# Tuning a minibinder against a Kineococcus oxidoreductase

The target is a PPOX class F420-dependent oxidoreductase from Kineococcus terrestris. The site combines a leucine-rich helical stretch, carrying several charged side chains, with a nearby strand and loops.

Target sequence: MATDHPEPGERASRGPGDADFDRLAAARYVLLTTFRRDGTPVATPVWTVVDGDRLLVLTGAASGKVKRLRREPRVLLAPCRARGQRTGTDVEGRAHLLPADVGPAVLQGLADRYRLQFHALRLGEGLLRRLRRAPAPQEAFLELRVTGGAG

The starting binder has 64 residues and meets the site mainly through two helices.

Starting sequence: NNLSTKEQIIILKMGKLGPKMKFVLDHGDNATEEQLKDFEQINKDFEKEIKKLEKQFKKEEEKQ

Backbone model:
């Protein structure tokens, strides 16, 4: 049976000892490492929104990271610069797809945090779609959680 | 609302930054040769449109 479940009466939250999450939440960008079937790591930077004890992410539904996460939700997370250069060590985590109804909250949070960068990204996507006469790409939303020994 | 030619140029120049950001978010340092070529073509498409609008804007100013 699942041996990493908390005991009855234990708090489910990762409370005061979770310095790793705090460092990731404070970082402007997070490097998300997902894994191919053969174990090869693929590291891509993501923009994040802090939501309690998790980070929220917007990505493309057809992206490689979503494909990999559907098979393998285990990830590594590290603070990074905008282009993905690590500024801290990897910590273990898990990433899961969220239902689409969280989308408006994630988009608002990204707009608040990334301001002009977010608006340029959205504008560029819309303009590219018009230039290529393409349908709107489907979006996916992820939650990222740090995993650790519940000891 | 209808945008002036100058406003359209500004929007495209700002929007051109978006594909670069998206490329980095999608691929990091792991882009294939095919993905790099697609990104380069995207940049060319934006530049062509901007150039068309800049020529149009110059013609509109010459009519004043």
């Amino acid at each position: 049976m699942a041996t990493d479940h908390p005991e009855p009466g234990e708090r489910a939250s990762r409370g005061p000892g979770d310095a790793d999450f705090d460092r990731l939440a404070a970082a402007r960008y997070v490097l998300l490492t997902t894994f191919r079937r053969d174990g090869t790591p693929v590291a891509t930077p993501v923009w994040t929104v802090v939501d309690g004890d998790r980070l929220l992410v917007l990505t493309g539904a057809a992206s490689g990271k979503v494909k990999r996460l559907r098979r393998e939700p285990r990830v590594l997370l590290a603070p990074c610069r905008a282009r993905g250069q690590r500024t801290g060590t990897d910590v273990e985590g898990r990433a899961h797809l969220l239902p689409a109804d969280v989308g408006p909250a994630v988009l608002q949070g990204l707009a608040d945090r990334y301001r002009l960068q977010f608006h340029a990204l959205r504008l560029g996507e819309g303009l590219l779609r018009r230039l290529r006469r393409a349908p709107a790409p489907q979006e996916a939303f992820l939650e990222l959680r740090v995993t650790g020994g519940a000891g | 609302n209808n945008l002036s030619t100058k406003e359209q140029i500004i929007i495209l120049k700002m929007g051109k930054l978006g594909p670069k950001m998206k490329f980095v978010l999608d691929h990091g340092d792991n882009a294939t040769e095919e993905q790099l070529k697609d990104f380069e073509q995207i940049n060319k498409d934006f530049e062509k449109e901007i150039k068309k609008l800049e020529k149009q804007f110059k013609k509109e100013e010459e009519k004043q």

Every structure and outcome here is computed, with nothing measured at the bench. Replacements are always in the binder, and each mutant is built from and compared with the incumbent, the best design so far.

## Mutant 1: I11M and L12F

In the first helix, Ile11 rests on target Leu123 and Leu127, and Leu12 shares Leu127. The calculation strongly disfavors the pair and finds no reliable pose. Both replacements stay hydrophobic, so shape or bulk may be the problem.

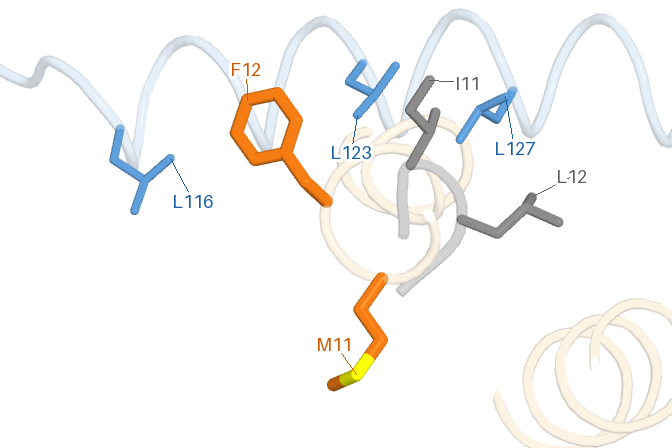
I11M and L12F near target Leu116, Leu123 and Leu127, with old side chains gray, new ones orange and target residues blue. Dashes in these pictures mark polar contacts in a single prediction; the discussion ignores those that don't recur across predictions.

## Mutant 2: L17N and E49S

Leu17 in the first helix grazes target Ala120, while Glu49 in the second lies against target Leu131. This mutant is heavily disfavored, with no dependable placement. Serine may be too short to cover Leu131, and asparagine could weaken the first helix.

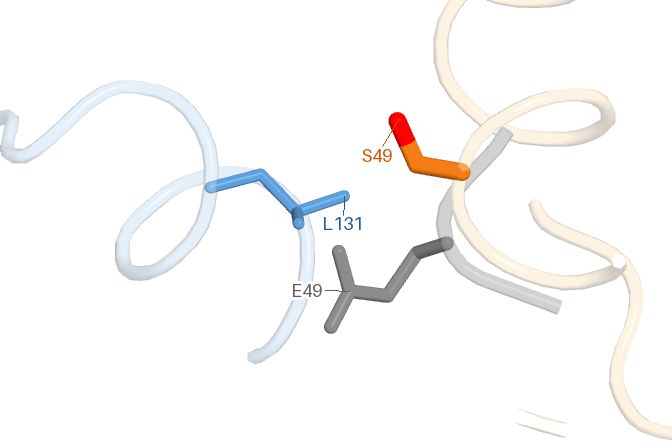
E49S beside target Leu131.

## Mutant 3: G15A and N30E

Gly15 lightly touches target Ala120, Leu123, Gly124 and Leu127. Asn30, in the binder's loop, hydrogen-bonds to the target backbone at Ala43. The calculation comes out far against the mutant and cannot place it confidently. Glutamate lacks asparagine's donor group, which could cost that bond.

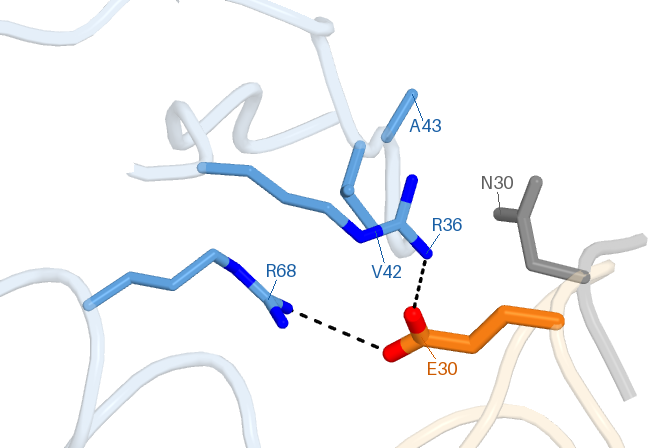
N30E with target Arg36, Val42, Ala43 and Arg68.

## Mutant 4: M21S and L25F

Met21 sits among target Trp47, Gln117, Ala120 and Leu121. Leu25 contacts target Val46 and Trp47, with a backbone hydrogen bond to Lys65. The combination is strongly disfavored, leaving the pose uncertain. Serine probably underfills one hydrophobic spot, while phenylalanine may crowd the other.

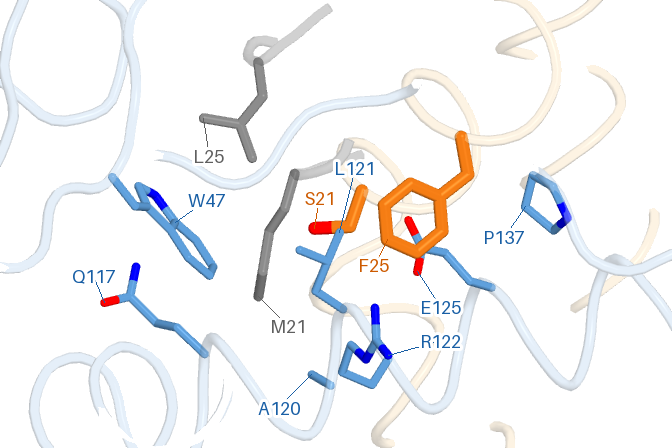
L25F and M21S near target Trp47, Gln117, Ala120 and Leu121.

## Mutant 5: K20M and D26R

Lys20 has no lasting target contact, and Asp26 only brushes target Thr44 and Lys65. The mutant is sharply disfavored and has no convincing pose. Such light contacts explain little, though arginine might repel Lys65.

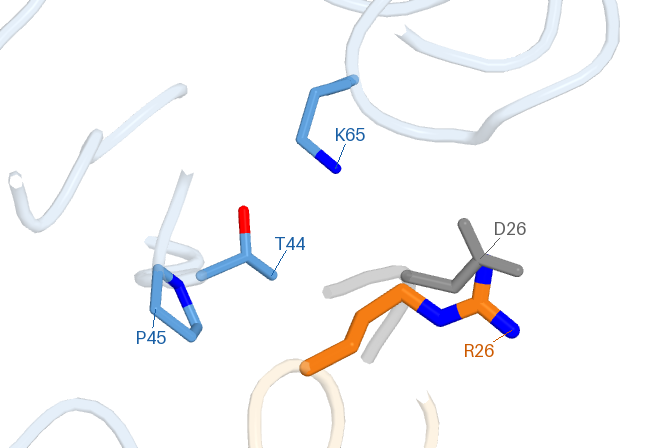
D26R near target Thr44, Pro45 and Lys65.

## Mutant 6: I11V and M14F

Ile11 lies on target Leu123 and Leu127, while Met14 skims Leu116, Ala120 and Leu123. The calculation favors this mutant, which becomes the incumbent. Val11 keeps both leucine contacts, and Phe14 settles against target His119, Ala120 and Leu123. The ring plausibly covers that helix face better, although the two replacements are not separated.

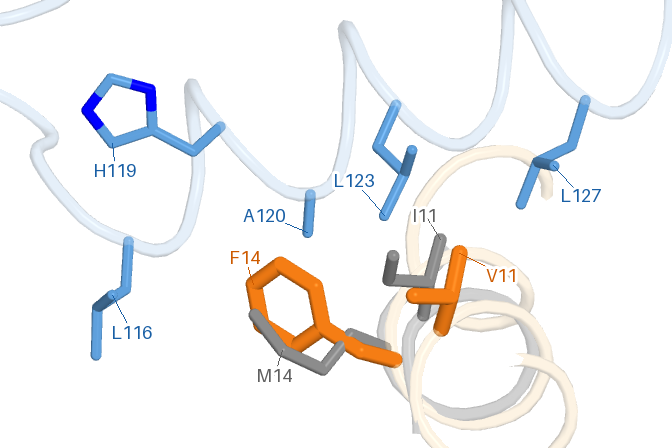
M14F and I11V with target Leu116, His119, Ala120, Leu123 and Leu127.

## Mutant 7: G15A and D38E

Gly15 sits lightly against the target helix, and Asp38 in the second binder helix forms a salt bridge with target Arg132. The calculation is essentially indifferent, so the incumbent stays. Ala15 contacts target Leu123, and Glu38 keeps the bridge. Binder Phe46 gains target Gly124 but loses Leu131, and binder Leu12 loses Leu127, so gains and losses may cancel. Alanine's acceptance here points toward N30E as the trouble in mutant 3, though the background differs.

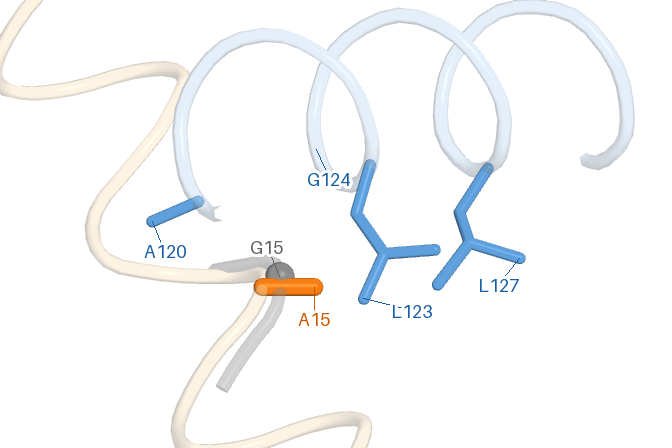
G15A facing target Ala120, Leu123, Gly124 and Leu127.

## Mutant 8: P19N and H27T

Pro19 presses against target Gly124, and His27 has glancing contact with target Ala43 and Thr44. The pair is strongly disfavored, and no trustworthy pose emerges. Proline may set a local helix shape that the site needs, but either replacement could be responsible.

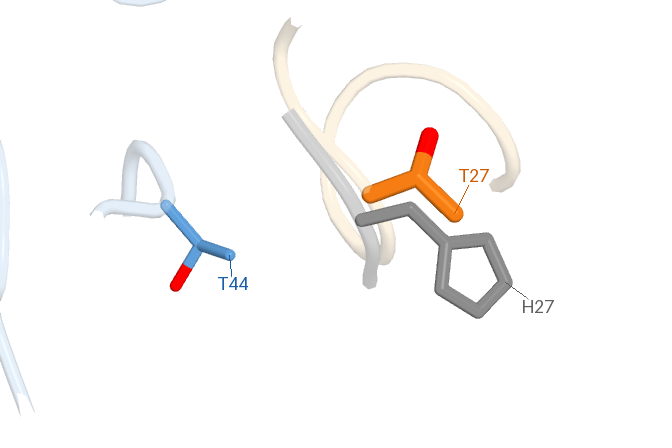
H27T beside target Thr44.

## Mutant 9: V24I and D38E

Val24 leans on target Arg83, while Asp38 pairs with target Arg132. This mutant is favored and takes over as incumbent. Ile24 and Glu38 keep those partners, although binder Lys20 now approaches the like-charged Arg83. Since D38E also appears in a neutral mutant, isoleucine's extra carbon against the arginine is the likelier, but unproven, source of the gain.

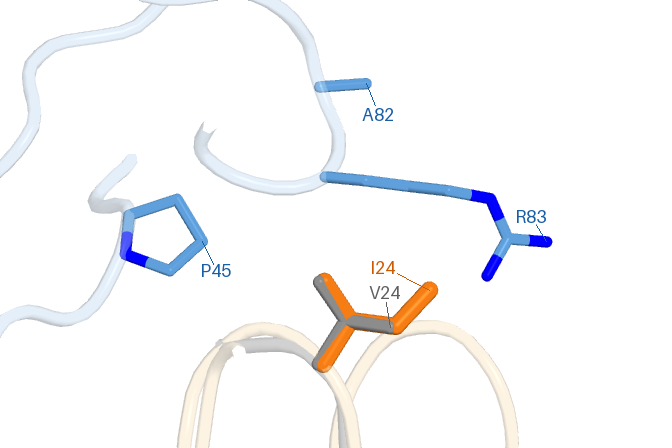
V24I with target Pro45, Ala82 and Arg83.

## Mutant 10: F14M and I24F

Phe14 now covers target Leu116, His119, Ala120 and Leu123, and Ile24 contacts target Arg83. The calculation disfavors the mutant by a wide margin, without settling on a pose. Restoring methionine probably reduces helix coverage, and a ring at 24 may not fit where valine and isoleucine do.

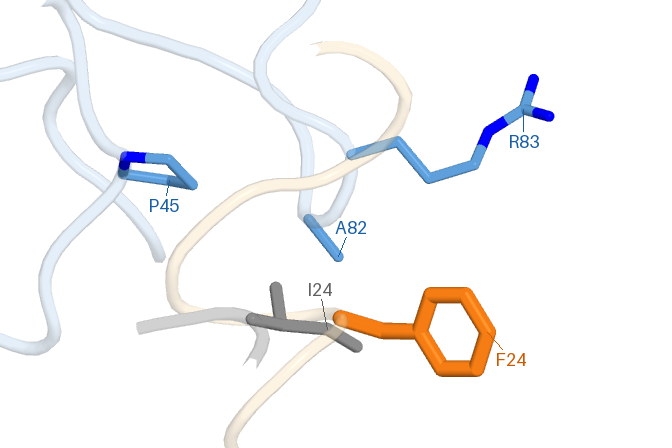
I24F with target Pro45, Ala82 and Arg83.

## Mutant 11: V11A, M21I and K37E

Val11 touches target Leu123 and Leu127, Met21 occupies the patch beside target Trp47, and Lys37 has no steady partner. The calculation favors the trio, and all three carry forward. Ala11 only grazes its leucines, Ile21 keeps target Trp47, Gln117 and Leu121 but gives up Ala120, and Glu37 stays unengaged. The contacts do not explain the gain, though a stiffer side chain at 21 or a less positive binder might help.

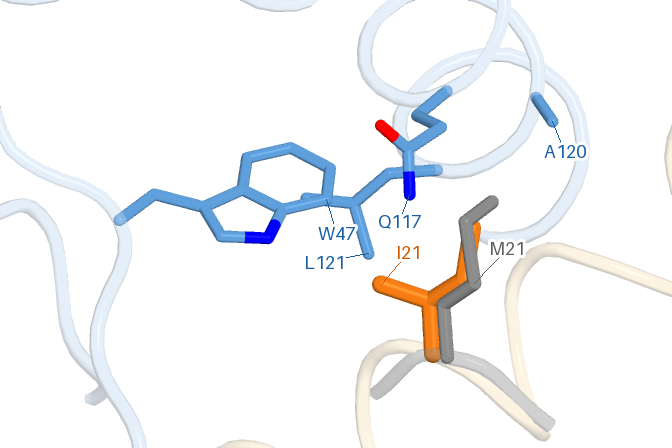
M21I among target Trp47, Gln117, Ala120 and Leu121.

## Mutant 12: G15N and K22S

Gly15 faces the target helix around Gly124, and Lys22 just reaches target Leu121 and Glu125. The mutant is heavily disfavored, with no secure pose. Asparagine may be too large and polar for a gap that accepts glycine or alanine, and serine gives up any attraction to Glu125.

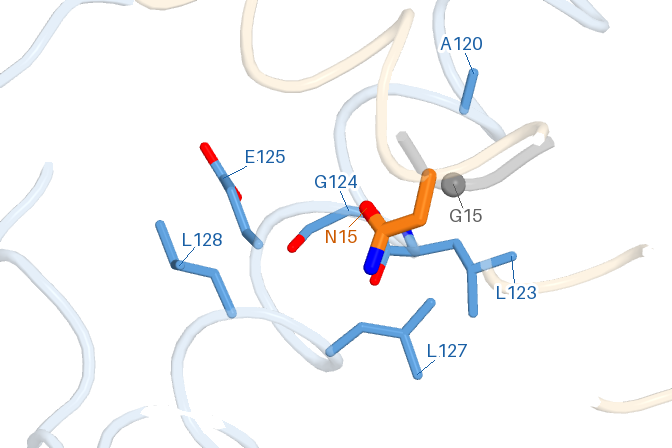
G15N facing target Ala120, Leu123, Gly124 and Leu127.

## Mutant 13: D29E, N30E and D45S

In the binder's loop, Asp29 brushes target Arg83 and Asn30 bonds to the target's Ala43 backbone. Asp45 in the second helix forms a salt bridge with target Arg132. The calculation strongly disfavors this set. Glu29 reaches target Val42 and Thr44 and pairs with Arg68, but Glu30 and Ser45 have no stable partners. The new contacts apparently cannot repay the lost polar anchors.

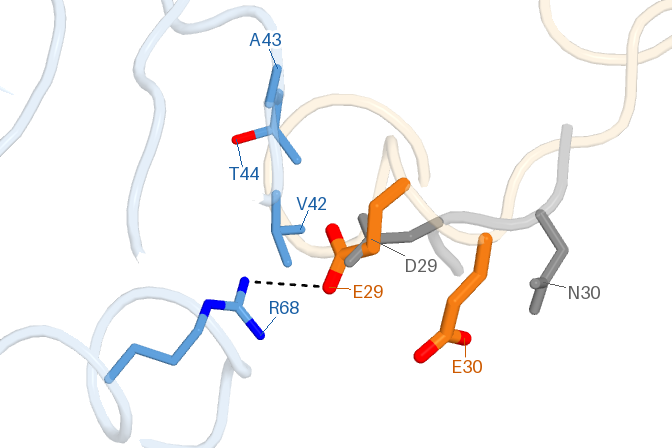
D29E and N30E with target Val42, Ala43, Thr44 and Arg68.

## Mutant 14: L25F, E38D and I42K

Leu25 nestles against target Val46 and Trp47, Glu38 now only skims target Arg132, and Ile42 rests on target Leu128. These replacements are sharply disfavored, and the binder's placement becomes unreliable. Phenylalanine may again crowd position 25, while lysine brings charge to a hydrophobic contact near Arg132.

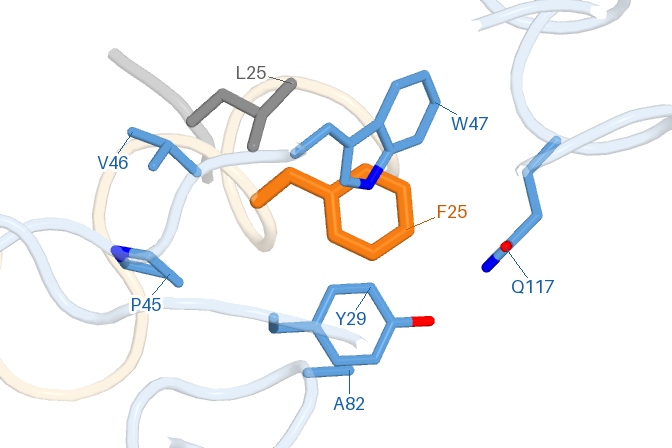
L25F near target Pro45, Val46, Trp47 and Ala82.

## Mutant 15: E7M and H27Y

Glu7 has no persistent target contact, while His27 grazes target Ala43 and Thr44. The calculation has no real preference, and the incumbent remains. Met7 finds no partner and Tyr27 makes the same light contacts, which probably explains the tie.

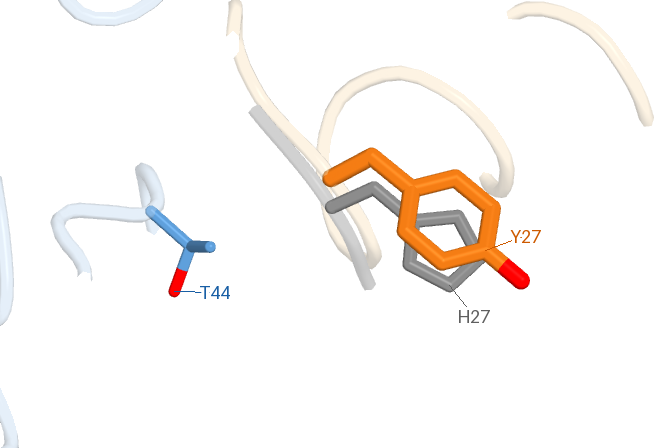
H27Y beside target Thr44.

## Mutant 16: A11E, E38S and F46Y

Ala11 lightly touches target Leu123 and Leu127, Glu38 skims target Arg132, and Phe46 spans target Leu127, Leu128 and Leu131. The mutant is disfavored by the calculation. Glu11 lies against both its leucines, Ser38 has no steady contact, and Tyr46 hydrogen-bonds to the target's Gly124 backbone but loses Leu128. Polar groups on this hydrophobic face may cost more than the new bond returns.

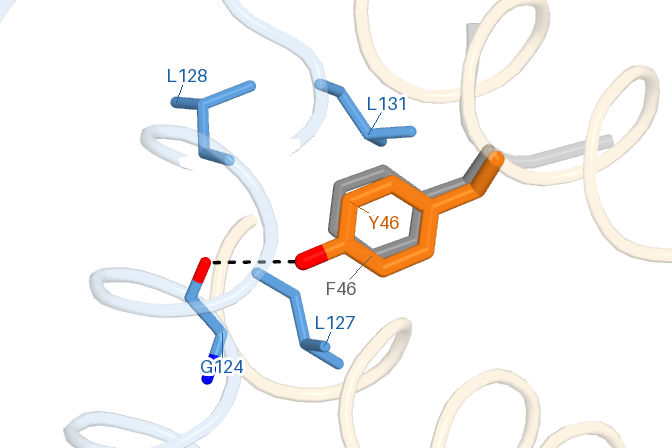
F46Y with target Gly124, Leu127, Leu128 and Leu131.

## The best design and what the target wants

Mutant 11 is the best overall, differing from the start by I11A, M14F, M21I, V24I, K37E and D38E. The calculation favors it greatly over the start and predicts its interface confidently.

Final sequence: NNLSTKEQIIALKFGKLGPKIKFILDHGDNATEEQLEEFEQINKDFEKEIKKLEKQFKKEEEKQ

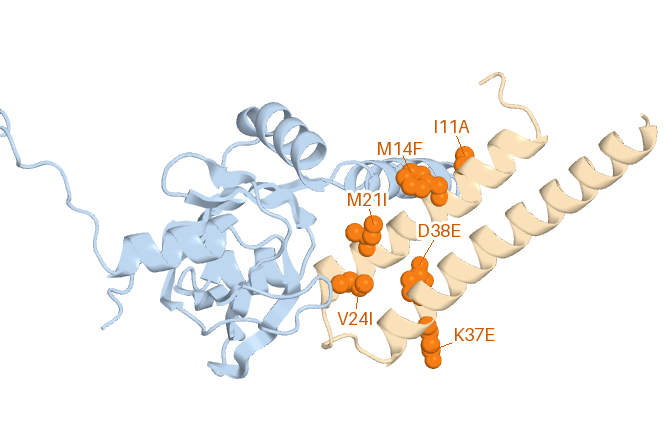
The final complex, with the target pale blue, the binder pale orange and side chains that differ from the start as orange spheres.

The predictions favor hydrophobic coverage of the target helix. Binder Phe14 covers target Leu116, His119, Ala120 and Leu123, while binder Leu12, Ile42, Phe46 and the carbon chain of Glu49 cover target Leu127, Leu128 and Leu131. Position 11 can be as small as alanine, and position 15 appears to need glycine or alanine.

The other patch suits aliphatic side chains: binder Ile21 and Leu25 around target Trp47, and binder Ile24 against target Arg83. The modelled polar anchors are binder Asn30 at the target's Ala43 backbone and binder Asp45 at target Arg132.

The predictions argue against phenylalanine at binder positions 12, 24 and 25, glutamate at 30, serine at 21, 45 or 49, and added polarity at 11, 42 or 46. Each warning comes from mutants with several replacements, so the blame at any one position remains an inference.